Designing a minibinder for a zinc/iron-chelating domain protein

A tryptophan on a strand, just past two glutamates and a glycine, marked one side of the binding site on this zinc/iron-chelating domain-containing protein. The starting binder was a 68-residue miniprotein with three helices. Nothing was tested at the bench: the structures and all effects on binding came from computation.

Target sequence: MVYLHRVTSMNTATKGQEPDSAPWYTDGLRFGCTASGRCCSNHGEHAYVYLMEAEVRALAEALGMDEGEFRRTHTREEEGWTLLEPQGTHCVFLGETGQCGVYEARPIQCRTWPFWRENLTSPEAFEALVGSICAGAGCGRLYSAEQVLHIADSTEAWYEGELDEFPASAQVGTAPEHFPPRVAPREE

Starting binder: NIIRELIEILAARARRAKNRKASSYYFHRLFWQLFWFRIKNPDAFSEEEFEAFKKRFRELLKRLRRRQ

The two are predicted to dock like this:
């Protein structure tokens, strides 16, 4: 039993696949928001912004609203989720020129784009899935491979319900010092 | 190729998610990305094919909900 646990852990985290095979984005990835508004479009039946309790509080605070009023005005409950009620097919906070009206208080879903694991499987996947939506792919700030993976892993853990708080260091589009500097894994 | 990969990744995550909440999130993430990919690549699949994908995954989510 112990040996099986060790082998399983080493295979997924430390053995041959990860320590000896660097991700294709070893030198990092560039991304910058161009205020295209596309992540804020096509909200509705199949494309919602999902909110945890902390995100509801943060949005209400950013708008100067009581939290109860914010929930009644801008959210609904569906399938166990609090979701941001769209305005037609658009996020209610989409500005007229394509910018997000609450950019600094973006929900985790919006703050972690484009560094989701399915976008990072290959350079072809990143270009096809991110480049087709965001003109800022390949432009702007350089995010180290460690930062990219940190964002991707934190995002998955968040929506699986494995985190009580989302790490502030795992976000896109804020000051550079919010991301840890690039650091080689410490050998044991 | 990329689209098939995306579908397989997110559908597998939806099936293996601990709860319906996470399953529905992965489901919606898939449709949002497919929608934008189709807009930029209109020859990748037709409107009918996209609607069929949505219907199929909606039914899968219903089955996962019943098991959880």
């Amino acid at each position: 039993m112990v040996y099986l646990h060790r082998v399983t852990s080493m295979n997924t985290a430390t053995k041959g696949q990860e320590p000896d095979s660097a991700p294709w984005y070893t030198d990092g990835l560039r991304f910058g928001c161009t205020a295209s508004g596309r992540c804020c479009s096509n909200h509705g039946e199949h494309a919602y912004v999902y909110l945890m309790e902390a995100e509801v509080r943060a949005l209400a605070e950013a708008l100067g609203m009581d939290e109860g009023e914010f929930r009644r005005t801008h959210t609904r409950e569906e399938e166990g989720w609090t979701l941001l009620e769209p305005q037609g097919t658009h996020c209610v906070f989409l500005g007229e020129t394509g910018q997000c009206g609450v950019y600094e208080a973006r929900p985790i879903q919006c703050r972690t784009w484009p560094f989701w694991r399915e976008n990072l499987t290959s350079p072809e996947a990143f270009e096809a899935l991110v480049g087709s939506i965001c003109a800022g792919a390949g432009c702007g700030r350089l995010y180290s491979a460690e930062q990219v993976l940190h964002i991707a892993d934190s995002t998955e853990a968040w929506y699986e319900g494995e985190l009580d708080e989302f790490p502030a260091s795992a976000q896109v589009g804020t000051a550079p010092e919010h991301f840890p500097p690039r650091v080689a894994p410490r050998e044991e | 190729n990329i689209i098939r990969e995306l579908i397989e990744i997110l559908a597998a995550r939806a099936r293996r998610a601990k709860n319906r909440k996470a399953s529905s999130y992965y489901f919606h993430r898939l449709f949002w990305q497919l929608f934008w990919f189709r807009i930029k690549n209109p020859d990748a699949f037709s409107e009918e094919e996209f609607e069929a994908f949505k219907k199929r995954f909606r039914e899968l989510l219903k089955r996962l909900r019943r098991r959880q």

Each step made one or more substitutions in the template, the best binder up to that point.

Step 1. E5Q changed a glutamate on helix 1 that only grazed target T121. The substitution was predicted to be neutral, and the template stayed. The glutamine hydrogen-bonded to T121, but that added polar contact apparently counted for little.

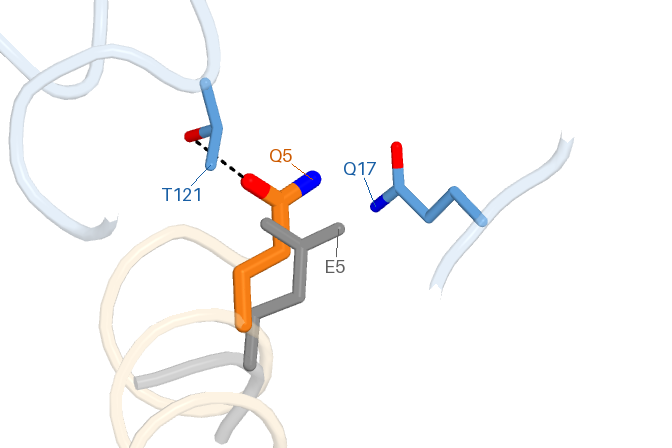
E5Q near target Q17 and T121, with the old binder overlaid on the new pose, the old side chain gray, the new one orange and target residues blue. In every panel, a dashed line is a polar contact in that particular model; only those that persist from model to model count as bonds in the text.

Step 2. L6S, Y26F, R29Q and Q33N came together. On helix 1, L6 lay against target E118 and L129. On helix 2, Y26 hydrogen-bonded to target E160, R29 touched target W116 and formed a salt bridge with E118, and Q33 hydrogen-bonded to target N119. The set was predicted to diminish binding sharply and was dropped. No reliable pose emerged. Stripping hydrophobic and polar contacts at once may have been too much, though no single substitution could be blamed.

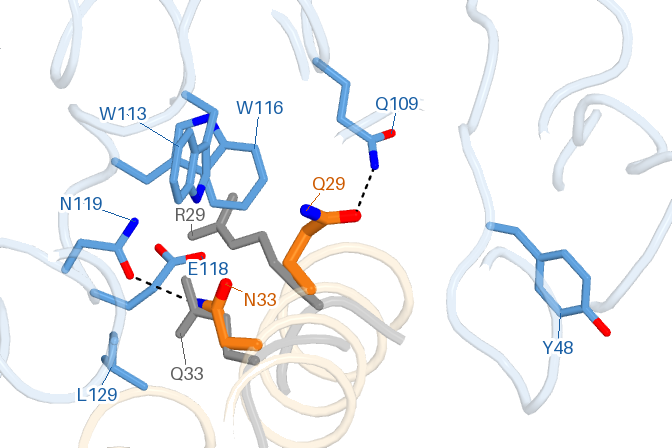
Q33N and R29Q among target residues including W116, E118 and N119.

Step 3. I2Y, K18M, A22F and R58H were spread along the binder. I2 nestled against target E124, A125, A128 and L129, the loop residue K18 paired with target E162, A22 touched target E160, and R58 on helix 3 had no steady partner. In silico, the variant matched the template, which was retained. Y2 only brushed E124, M18 and H58 made no lasting contact, and F22 still met E160. A new salt bridge from binder R29 to target E156 may have offset the losses.

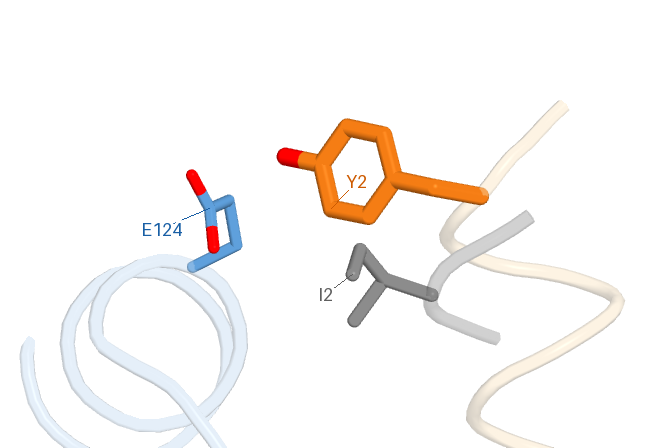
I2Y beside target E124, with the old binder overlaid on the new pose.

Step 4. R20A removed a helix 2 arginine that had only slight contact with target E79. Predicted binding held level, and the substitution was not kept. The alanine had no stable contact with the target, suggesting that the arginine had contributed little.

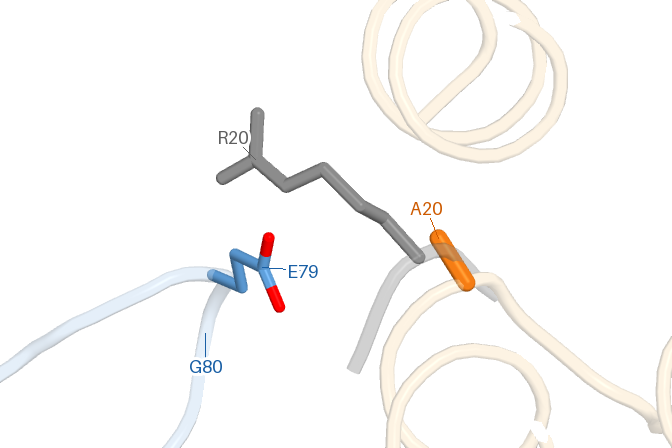
R20A near target E79 and G80.

Step 5. I2P, alone, replaced the isoleucine resting on target E124, A125, A128 and L129. It was predicted to be neutral, leaving the template as it was. Proline kept all those contacts except L129. It was probably tolerated because residues at the very start of a helix need not donate a backbone hydrogen bond.

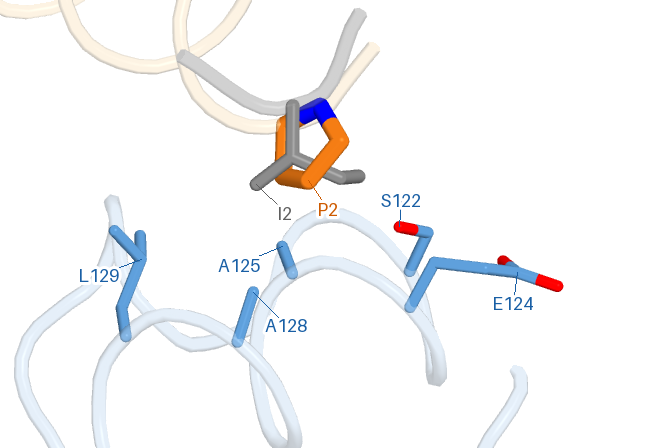
I2P against target E124, A125, A128 and L129.

Step 6. F35N and K54S replaced a helix 2 phenylalanine touching target N42 and a helix 3 lysine touching target H46. The pair made no clear difference to predicted binding and was set aside. N35 skimmed target N42 and A47, while S54 lost contact. Binder F57 now met H46, perhaps compensating.

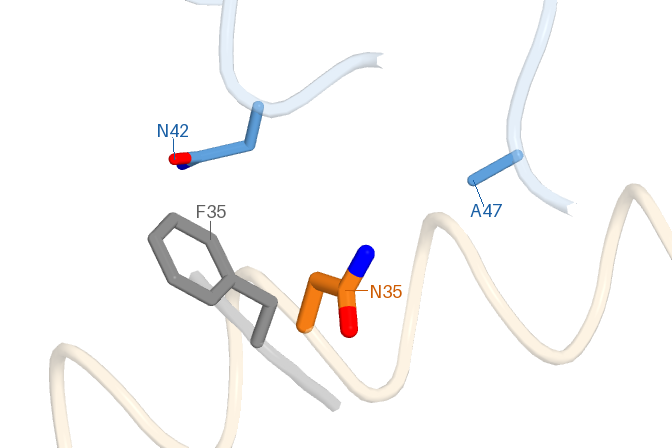
F35N beside target N42 and A47.

Step 7. K21W and Y26K both fell on helix 2. K21 had touched and hydrogen-bonded to target G80 and W81, while Y26 hydrogen-bonded to target E160. The variant neither outperformed nor underperformed in silico, so the template stood. W21 settled against target M52 and W81, and K26 formed a salt bridge with target E156. It looked like an even trade.

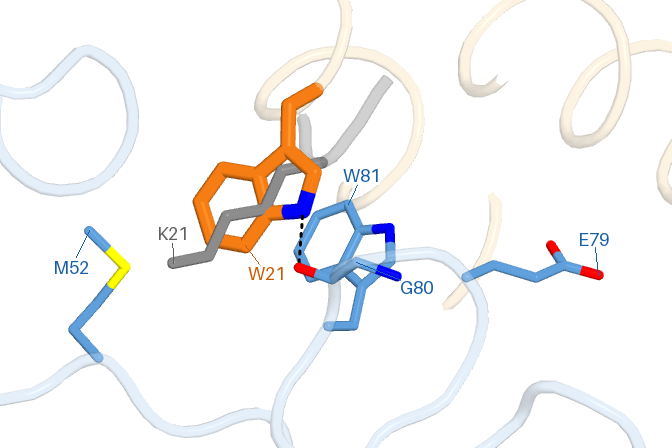
K21W with target M52, E79, G80 and W81.

Step 8. W32D put a small acid in the middle of helix 2, where tryptophan had contacted target C39, A47 and W113 as well as I133, and hydrogen-bonded to the backbone of target S41. It was predicted to boost binding and became the template. The pose shifted, D32 kept only A47, and binder R13 exchanged its salt bridge to target E118 for one to E160. The contacts did not explain the gain, although removing a bulky ring may have let the helix sit better.

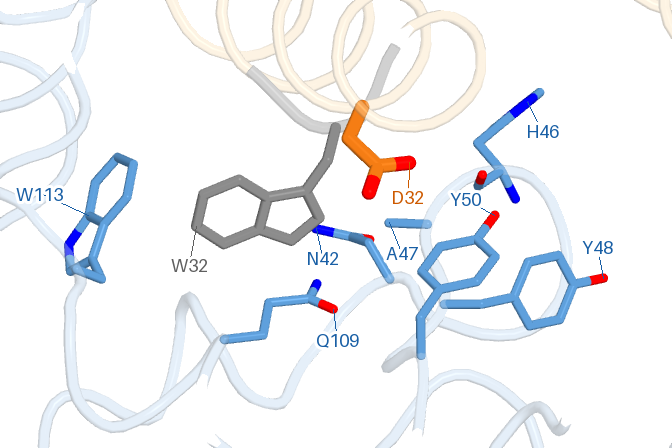
W32D among target residues including A47, Y48, Y50 and W113.

Step 9. H28L, one helical turn away, replaced a histidine lying against target Y50. The leucine variant outperformed the template in silico and was carried forward. L28 kept Y50 and also reached target E79 and W81. A nonpolar side chain likely suited the space between those aromatic rings better than a polar one.

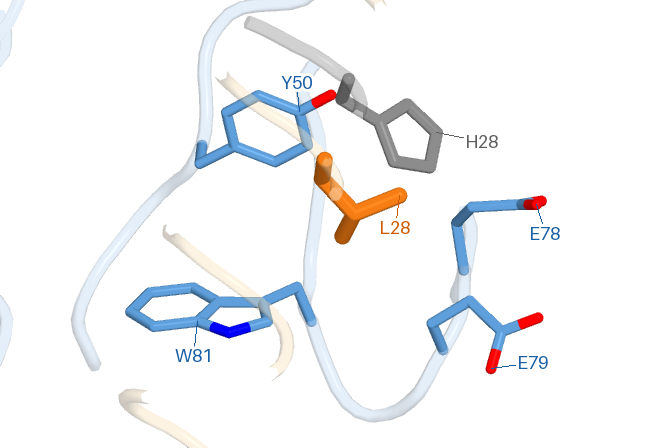
H28L with target Y50, E78, E79 and W81.

Step 10. L6A shortened the helix 1 leucine that leaned on target E118 and L129. The change was predicted to be deleterious and was discarded. Alanine scarcely reached L129, and binder Q33 lost a hydrogen bond to E118. Leucine's reach seemed to matter, consistent with the result for the L6S combination in step 2.

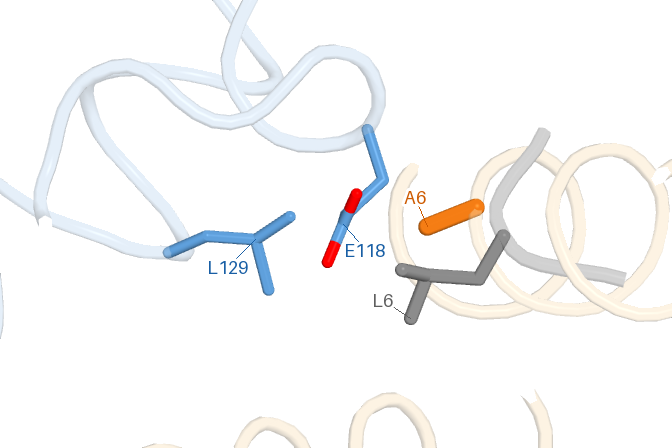
L6A facing target E118 and L129.

Step 11. I9Y, S24K, Q33M and K40N were combined. I9 touched target E118 and T121, S24 hydrogen-bonded to target E79 and W81, Q33 did likewise with target E118 and N119, and K40 grazed target S132 and I133. Together they were predicted to be beneficial, and all entered the template. Y9 extended to target R117 and hydrogen-bonded to E156, K24 formed a salt bridge with E79, M33 lay against target W116, E118 and L129, and N40 met I133. Broader packing and charge pairing were both plausible causes, but neither was isolated.

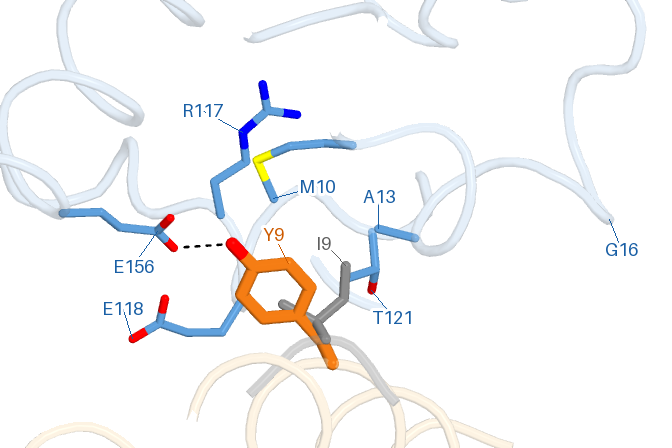
I9Y among target residues including R117, E118, T121 and E156.

Step 12. I2P returned, now with F35R. In this template, I2 contacted target E124, A125 and L129, while F35 rested on target G44 and H46. The pair was predicted to boost binding and was adopted. In a shifted pose, P2 touched target E124, A125 and A128, R35 made backbone hydrogen bonds with H46, and binder I39 also reached H46. The neutral result in step 5 hinted that arginine was responsible, but that had been a different template.

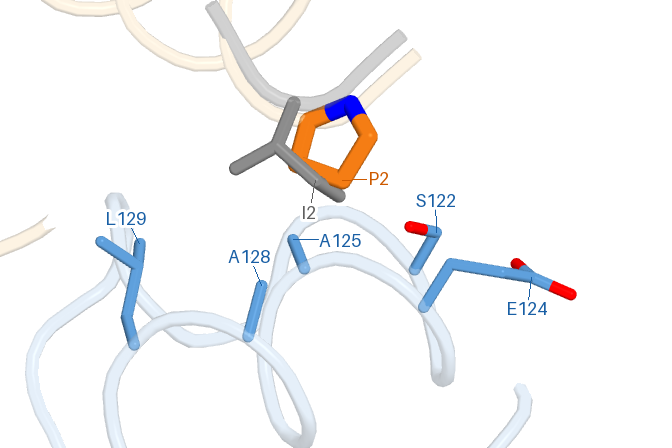
I2P beside target S122, E124, A125, A128 and L129.

Step 13. A22F and W36N altered helix 2. A22 touched target E160, while W36 contacted target C39, N42, W113, L129 and I133 and hydrogen-bonded to the L129 backbone. This variant underperformed in silico and was not kept. The pose moved, F22 added target W81 and Y159, and N36 held only N42. Losing the tryptophan's largely hydrophobic contacts may have hurt, but the two substitutions were confounded.

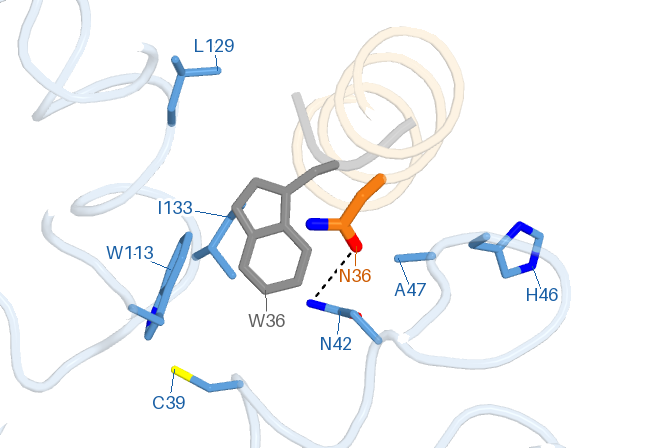
W36N among target residues including C39, N42, W113, L129 and I133.

Step 14. A22F was then made alone, replacing the alanine beside target E160. It was predicted to diminish binding, so the template remained. F22 again reached target W81 and Y159, but the pose shifted, binder Y26 left target E156, and binder R35 lost a hydrogen bond to target H46. The ring seemed to disturb this particular fit, since the earlier template had tolerated it among other changes in step 3. It could also have accounted for the decline in step 13.

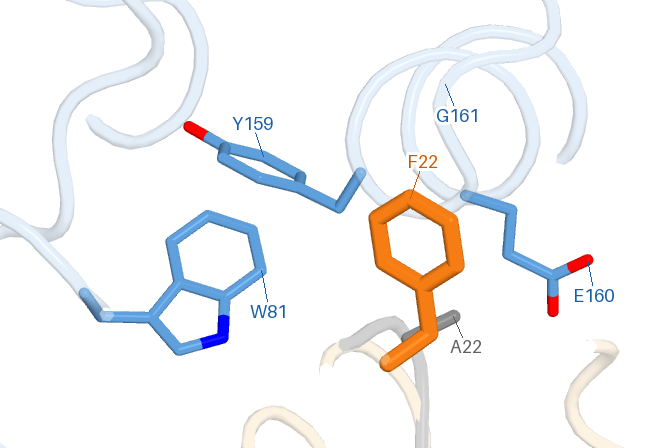
A22F with target W81, Y159, E160 and G161.

Step 15. L10A, K21F, A22P and R58H touched all three helices. L10 lay against target E118, K21 hydrogen-bonded to target G80 and W81, A22 met target E160, and R58 now formed a salt bridge with target E79. The combination was predicted to be strongly deleterious and was rejected. No trustworthy pose was found. Proline may have distorted helix 2, though the other substitutions could also have cost contacts.

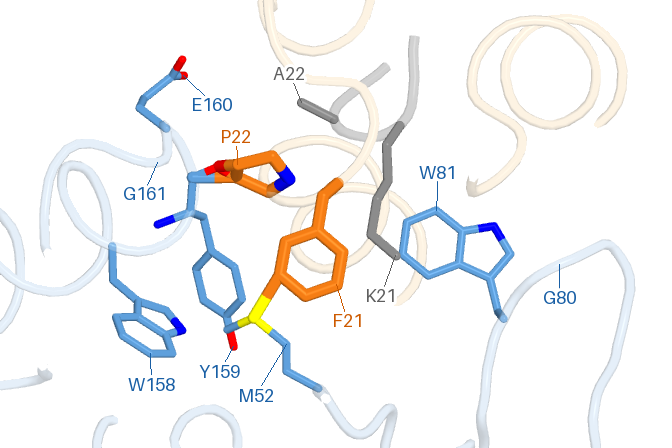
K21F and A22P near target residues including G80, W81, Y159 and E160.

The best design was the template from step 12, carrying I2P, I9Y, S24K, H28L, W32D, Q33M, F35R and K40N. It far outperformed the starting binder in silico, with a confidently modelled interface.

Final binder: NPIRELIEYLAARARRAKNRKASKYYFLRLFDMLRWFRINNPDAFSEEEFEAFKKRFRELLKRLRRRQ

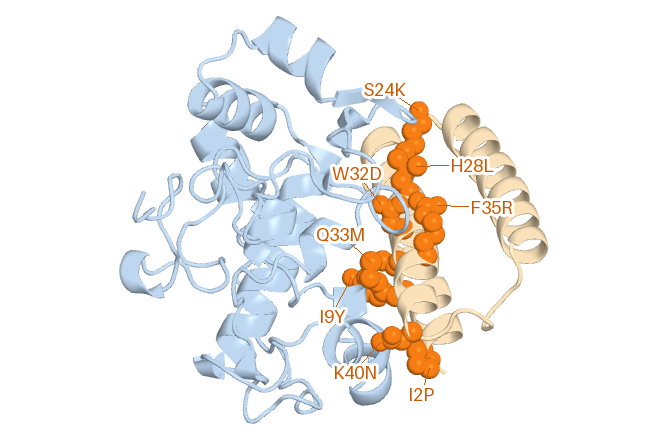
The final complex, with the target pale blue, the binder pale orange and side chains that differ from the start as orange spheres.

Helix 2 carried most of the modelled interface, supported by helix 1. The predictions most clearly favored leucine at binder position 6 against target L129, leucine at 28 by target Y50 and W81, and aspartate over tryptophan at 32, which in the final model hydrogen-bonded to target Y50 and the Y48 backbone. With less direct evidence, they favored tyrosine at 9, methionine at 33, arginine at 35 and tryptophan at 36. Basic residues at binder positions 13, 18, 24, 29, 58 and 65 complemented the target's many glutamates, while positions 2, 5 and 20 appeared tolerant. The predictions argued against shrinking binder L6, placing a bulky ring at 22 in the final pose, or removing several established contacts at once.